# Designing a minibinder against an HPt domain

The target is an HPt domain-containing protein from Rhodobacterales: MIDWTRVADLHDEIGEAGFNEVVEVFVQEMDSIVAQLRDAPEPHQLEMTLHALRGGLLNLGFTHVSALCQQGEALAAKGHPDQVDTRSIVQGYDAACQIFLSEVAQRLGHKASAG

The starting design is a helical minibinder of 93 residues: SLEDIKELTKRIKERLSKVDNPPTRRGLKILDKVEKVIADPGRNAELLEPAAQLIYHFASIAASDDNNGGLSKRDVSATFALGLLLKRLVRKR

Folding the sequences together gives this model.
Amino acid sequence: MIDWTRVADLHDEIGEAGFNEVVEVFVQEMDSIVAQLRDAPEPHQLEMTLHALRGGLLNLGFTHVSALCQQGEALAAKGHPDQVDTRSIVQGYDAACQIFLSEVAQRLGHKASAG
Amino acid sequence: SLEDIKELTKRIKERLSKVDNPPTRRGLKILDKVEKVIADPGRNAELLEPAAQLIYHFASIAASDDNNGGLSKRDVSATFALGLLLKRLVRKR
């Protein structure tokens, strides 16, 4: 689930052009971090990777995936990085990002039924 | 654009200045550094990425805290966006 109120507040703050730039960079940054999880993540770096991902995701309202990251971060911090369910985090991000990109125009008050 | 980044920085600074607590004081110190760096990004090119990382990290920690570390959600989100825009500026150098 995405906190669309937070997304809308940001859009209002920086305008449509600024918002589109932010979304572009956000996706690039998050995709880069998530790629580290897809490509056989290094267990000793997993806590830092999930921490970085969690912070970024929260700021754009990706609350569900951020909670998954928090759970994995805590597990890695306790010395169990090999038990982190990275597949669920990656799949959750991919789904949330697809929902975000497909719905953001509707959620920001275009009101048109996209079908 | 650089002018949009400068205006956003100034606007966030003005809003944080209205509340005096540890998170706003820390945010204002970071924003002062950002403002100096973006005044001449060509001359300050080596400082752009550290400044972007500082403000990005600050906003990420605040977002993770209950009650956003004493900052409004609007201010935290705007500060995060500033960090991303600065990262884009670094990449375009």

The site lies across several target helices. At its center is a largely nonpolar surface formed by Leu10, Val22, Val25, Phe26, Gly55, Gly56 and Leu60, bordered by Asn59 and the acidic Glu13, Glu21, Glu24 and Glu29. The binder lays helix 4 across it, flanked by helices 1 and 3. Every structure and outcome here is a computed view of the interface, with no laboratory measurement behind it.

## Helix 4 and its neighbors

In the starting design, our first running best, the binder's Ser60 rests against target Gly55, and its Leu84 against target Val25 and Phe26. Does Ser60Asp+Leu84Ala affect predicted binding? It seems to: binding weakens in the prediction. Asp60 only grazes the target, while Ala84 touches target Val22 and Val25 but misses Phe26. A charge beside the glycines and a shrunken hydrophobic side chain could each be responsible.

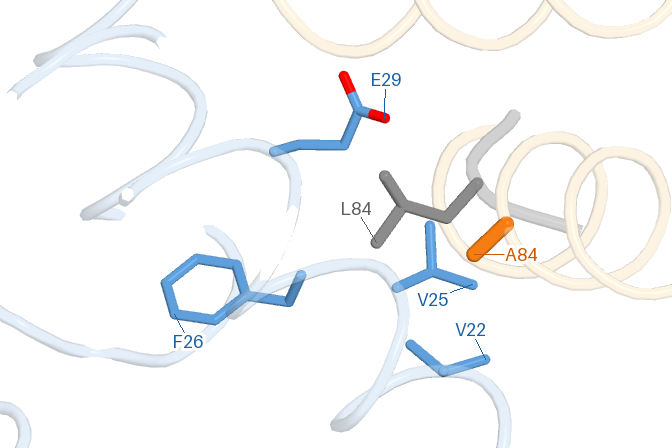
Leu84Ala near target Val22, Val25, Phe26 and Glu29, with the old side chain gray, the new one orange and target residues blue. Throughout, dashed lines are the polar contacts of just the one model drawn; some don't hold up in repeat predictions, and the text doesn't count them.

The binder's Arg74 forms a salt bridge with target Glu13, and its Phe80 nestles among target Phe26, Gly56, Asn59 and Leu60. Does Arg74His+Phe80Leu sacrifice predicted binding strength? Yes, the prediction is that it does. His74 still hydrogen-bonds to Glu13, but Leu80 keeps only Asn59. Leucine probably cannot fill the space the ring occupied, though the lost salt bridge may contribute.

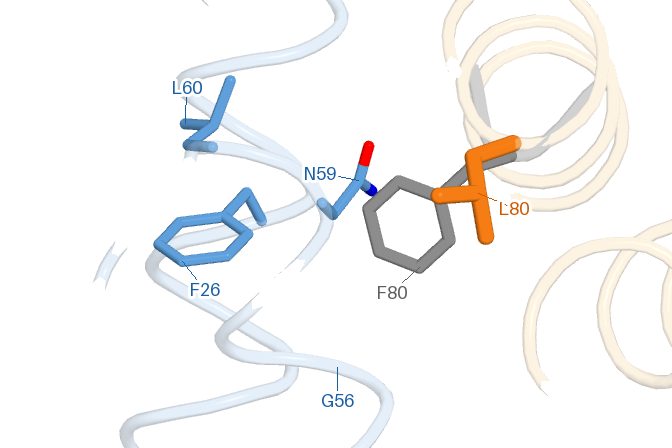
Phe80Leu beside target Phe26, Gly56, Asn59 and Leu60.

The binder's Lys73 just brushes target Arg6. Would you expect Lys73Pro to bind less well than the running best? No, comparable binding is expected. Proline brushes Arg6 too, so the lysine apparently contributes little. With no gain, the replacement is left behind.

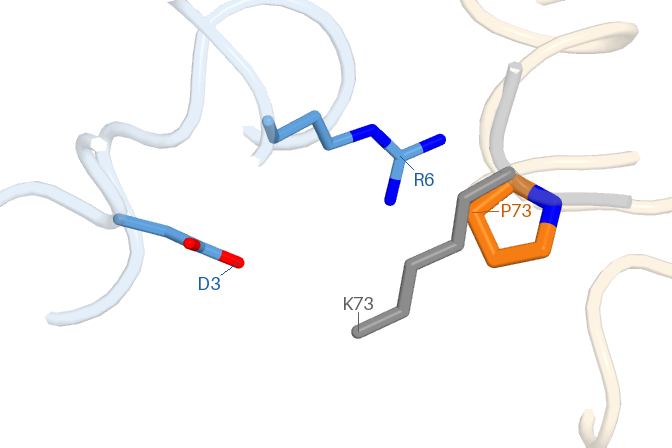
Lys73Pro near target Asp3 and Arg6.

The binder's Ala78 lies against target Glu13, and its Lys87 against target Glu29. Does Ala78Arg+Lys87Tyr hurt? Yes, predicted binding falls sharply. Arg78 makes a salt bridge to Glu13, but binder Arg15 loses its own, and Tyr87 leaves Glu29. Binder Ser77 and Ala81 also lose contacts while its Tyr56 gains some, suggesting a shifted fit. Another arginine near Glu13 may simply compete with those already there.

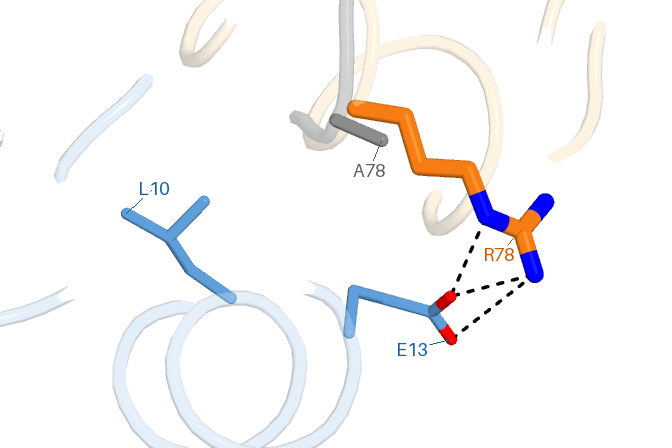
Ala78Arg beside target Leu10 and Glu13.

The binder's Ser64 skims target Arg54, Gly55 and Leu58, while its Leu84 covers target Val25 and Phe26. Does Ser64Gln+Leu84Trp change how the binder is predicted to bind? It does, and much for the worse. Gln64 hydrogen-bonds to Arg54, and Trp84 extends to target Glu29 and Met30. Yet binder Phe80 loses Phe26, and the backbone of binder Ala59 loses its hydrogen bond to target Asn59. The added bulk may pry the center apart.

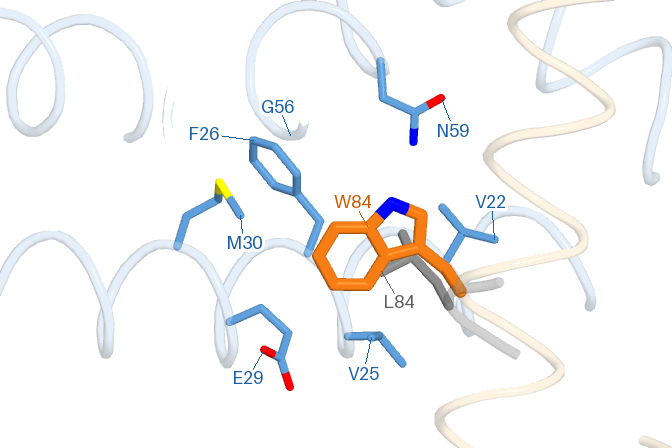
Leu84Trp among target residues including Val25, Phe26, Glu29 and Met30.

The binder's Leu8 touches target Glu13 and Ile14, and its Ala81 fits against target Leu10 and Val22. Does Leu8Ser+Ala81Tyr cost predicted binding strength? Yes, the modelled cost is large. Ser8 makes no lasting contact, and Tyr81 trades Leu10 for target Ile14 and Gly18. Hydrogen bonds from binder Arg11, Ala59 and Ser77 disappear. Tyrosine is plausibly too large here, although losing the leucine could matter as well.

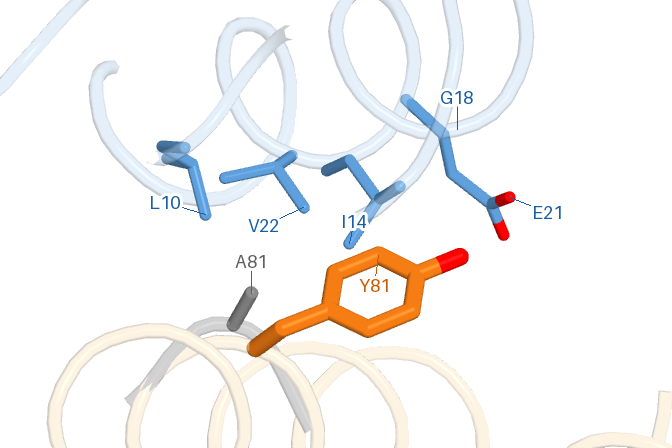
Ala81Tyr beside target Leu10, Ile14, Gly18, Glu21 and Val22.

## Helix 3 and the surrounding contacts

Neither Glu35 in binder helix 2 nor Ile61 in helix 3 holds on to the target. Is Glu35Gln+Ile61Asn predicted to bind less well than the running best? No, better binding is predicted, and this candidate becomes the running best. Asn61 hydrogen-bonds to target His51, while Gln35 stays out of contact. The new bond is a plausible reason, but removing a negative charge might also help against an acidic site.

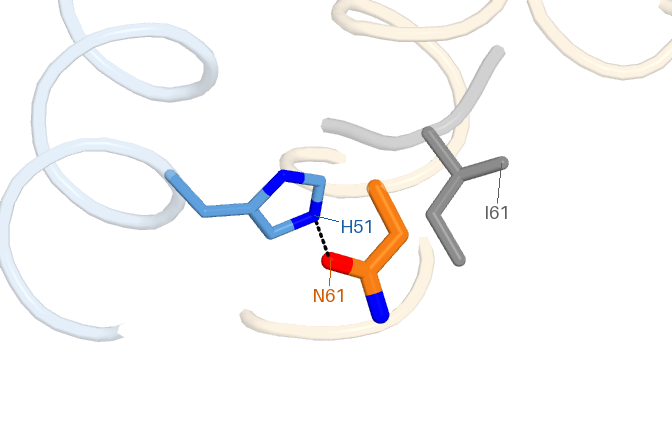
Ile61Asn beside target His51.

The binder's Leu8 lies by target Glu13 and Ile14, and its Phe80 in the hollow between target Phe26 and Leu60. Does Leu8Met+Phe80Lys hurt modelled binding? Yes, severely in the prediction, which no longer settles on a reliable arrangement of the two proteins. New contacts therefore cannot be read. Putting a charge in a hydrophobic hollow seems a likelier cause than the mild change to methionine.

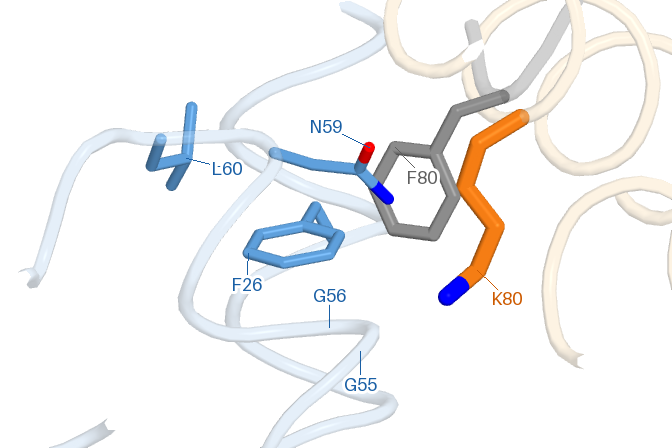
Phe80Lys with target Phe26, Gly55, Gly56, Asn59 and Leu60.

The binder's Arg15 pairs with target Glu13. Does Arg15Lys affect predicted binding? It doesn't appear to, and the running best stands. Lysine keeps the salt bridge, so either positive side chain seems to serve.

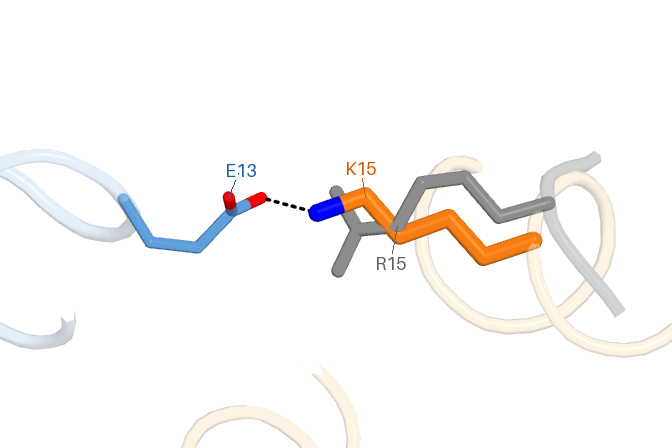
Arg15Lys beside target Glu13.

In the running best, the binder's Ser60 touches target Gly55 and hydrogen-bonds to the backbone of target Gly56. Does Ser60Val sacrifice computed strength? No, predicted strength improves, giving a new running best. Valine gives up the hydrogen bond and stays against Gly55. Glycine leaves a helix surface exposed, and a compact nonpolar side chain probably covers it better than a hydroxyl does.

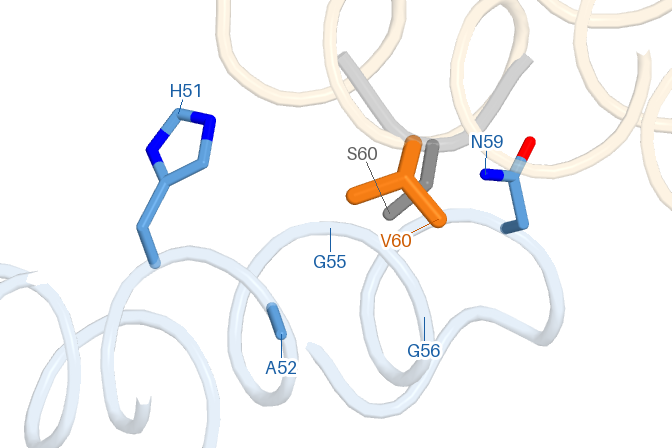
Ser60Val near target His51, Ala52, Gly55, Gly56 and Asn59.

## The loops and the ends of helix 4

The binder's Gly69 and Arg93 lie in loops, without persistent contact with the target. Would you expect Gly69Phe+Arg93Gln to bind less well than the running best? No, it is expected to bind better, and both replacements are carried forward. Neither new residue engages the target, though binder Arg74 now leans against target Asp9 and Glu13. The contacts do not clearly explain the gain.

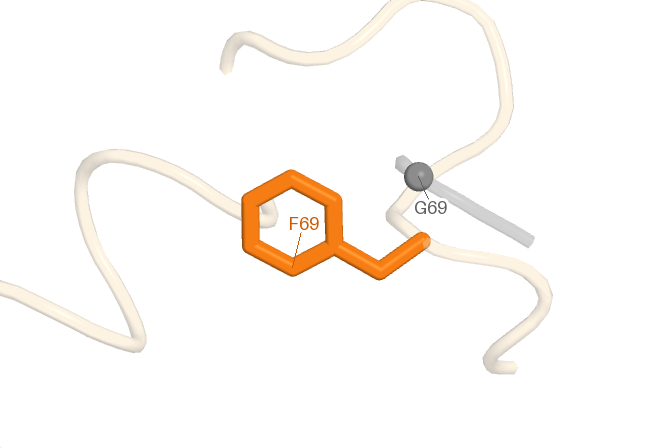
Gly69Phe, with no target residue close enough to be drawn.

The binder's Arg74 touches target Asp9 and forms a salt bridge with Glu13; its Arg91 hydrogen-bonds to target Gln28 and pairs with Glu29. Does Arg74Asn+Arg91Gln hurt? No, computed binding is essentially unchanged, so the arginines stay. Both salt bridges go, but Asn74 hydrogen-bonds to Asp9 and Gln91 keeps Gln28. At these edges, where water competes for charges, neutral hydrogen bonds may be worth about as much.

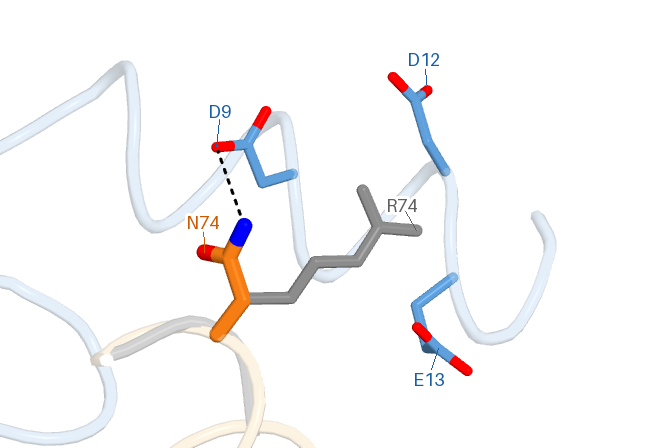
Arg74Asn near target Asp9, Asp12 and Glu13.

## Around the target's glycines

The binder's Val60 covers target Gly55, and its Lys73 now rests on target Arg6. Does Val60Tyr+Lys73Trp alter predicted binding? It seems to: modelled binding weakens. Tyr60 reaches target His51 and Trp73 reaches target Leu58, but hydrogen bonds from binder Ser64 to target Arg54 and from binder Ser77 to Arg6 vanish. Either ring may hold the helices too far apart.

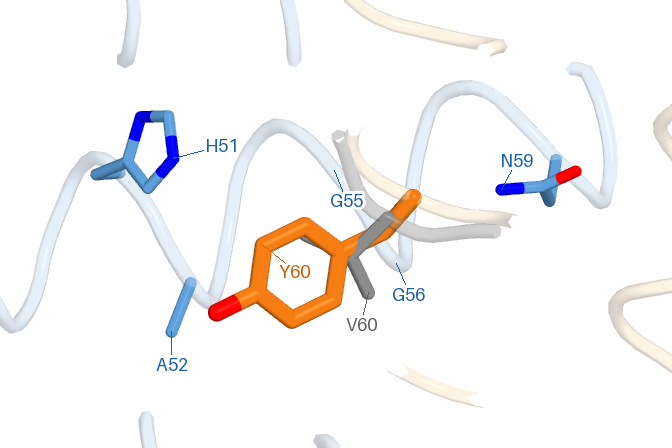
Val60Tyr near target His51, Ala52, Gly55, Gly56 and Asn59.

The binder's Asn61 hydrogen-bonds to target His51, and its Phe80 contacts target Phe26, Gly56, Asn59 and Leu60. Does Asn61Thr+Phe80Val give up computed binding strength? Yes, a great deal in the prediction. Thr61 hardly reaches His51, and Val80 retains only Asn59, as leucine did. Backbone hydrogen bonds at binder Ala59 and Ser64 also go. An underfilled hollow and the lost His51 bond may both contribute.

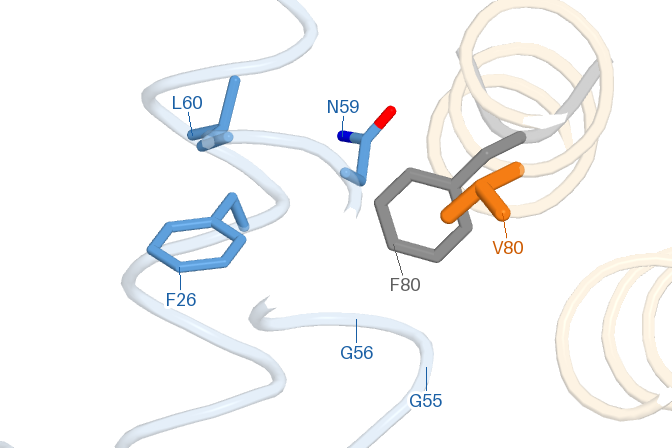
Phe80Val beside target Phe26, Gly55, Gly56, Asn59 and Leu60.

The binder's Tyr56 lightly touches target Glu29, Met30 and Ile33, while its Val60 sits over target Gly55. Would you expect Tyr56Phe+Val60Ile to bind less well? No, comparable binding is expected, and the running best is retained. Phe56 still grazes Met30, and Ile60 adds target His51 and Ala52. The hydroxyl appears dispensable, and a slightly larger branched side chain seems to fit without benefit.

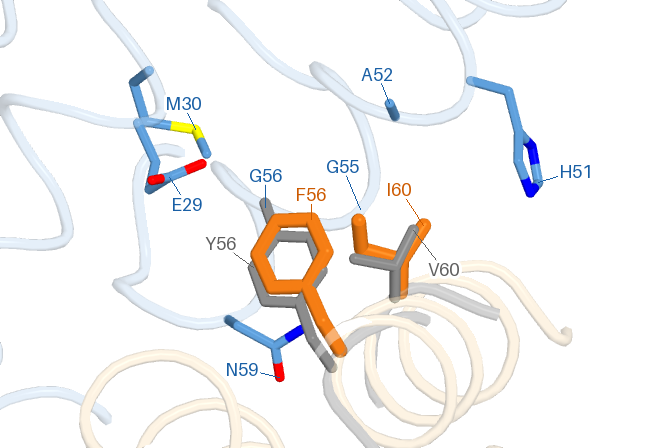
Tyr56Phe+Val60Ile with target residues including Met30, His51, Ala52 and Gly55.

The binder's Val60 meets target Gly55, and its Ala63 meets target Leu58. Does Val60His+Ala63Leu hurt modelled binding? Yes, it is predicted to hurt badly. His60 hydrogen-bonds to the backbone of target His51, and Leu63 spreads over target Gly55, Leu58 and Asn59. However, binder Ala59, Asn61 and Ser64 all lose their hydrogen bonds to the target. The larger side chains probably prevent helix 3 from lying close.

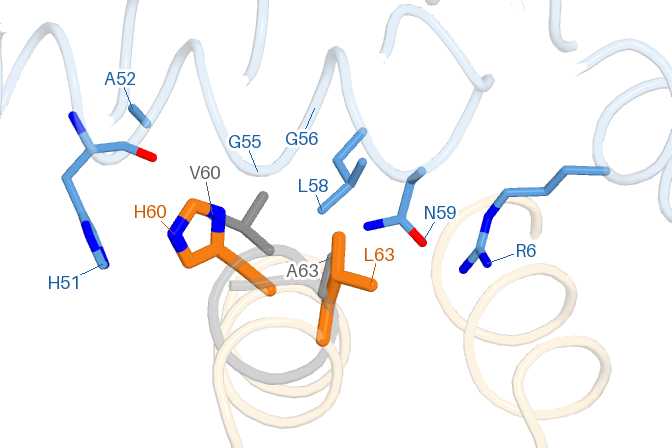
Val60His+Ala63Leu near target residues including His51, Gly55, Leu58 and Asn59.

## The whole interface

The best design overall carries Glu35Gln+Ser60Val+Ile61Asn+Gly69Phe+Arg93Gln. It is predicted to bind far better than the starting design, with a confidently modelled interface.

Its sequence is: SLEDIKELTKRIKERLSKVDNPPTRRGLKILDKVQKVIADPGRNAELLEPAAQLIYHFAVNAASDDNNFGLSKRDVSATFALGLLLKRLVRKQ

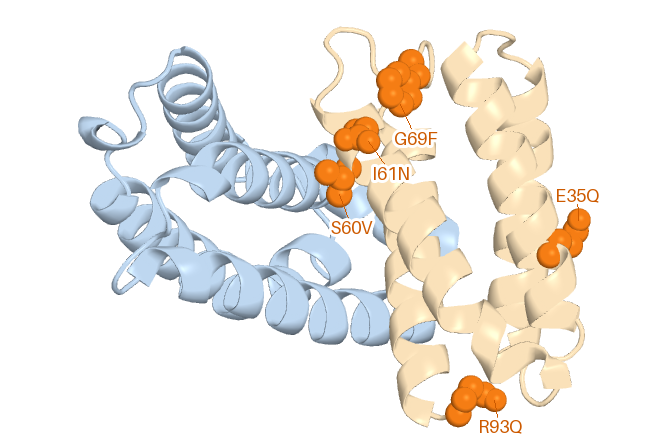
The final complex, with the target pale blue, the binder pale orange and the side chains that differ from the start as orange spheres.

The predictions favor a closely fitted hydrophobic center on binder helix 4: an aromatic Phe80 against target Phe26 and Leu60, a small Ala81 against target Leu10 and Val22, and a medium-sized Leu84 over target Val25 and Phe26. Every candidate that changes one of these fares worse, though each also carries another replacement.

On binder helix 3, the predictions favor valine or isoleucine at position 60 over target Gly55, a small residue at 63, and Asn61 within reach of target His51. Only Ser60Val has a predicted gain that can be credited to it alone. Around the acidic rim they favor keeping the positive partners of target Glu13, although lysine serves at binder position 15 and neutral polar residues are tolerated at 74 and 91.

They disfavor rings or a negative charge over the glycines, a smaller or charged side chain at binder position 80, and added bulk at 78, 81 or 84. Across these candidates, a larger side chain often gains contacts of its own while its neighbors lose theirs, so the predictions favor sizes that let the helices stay close.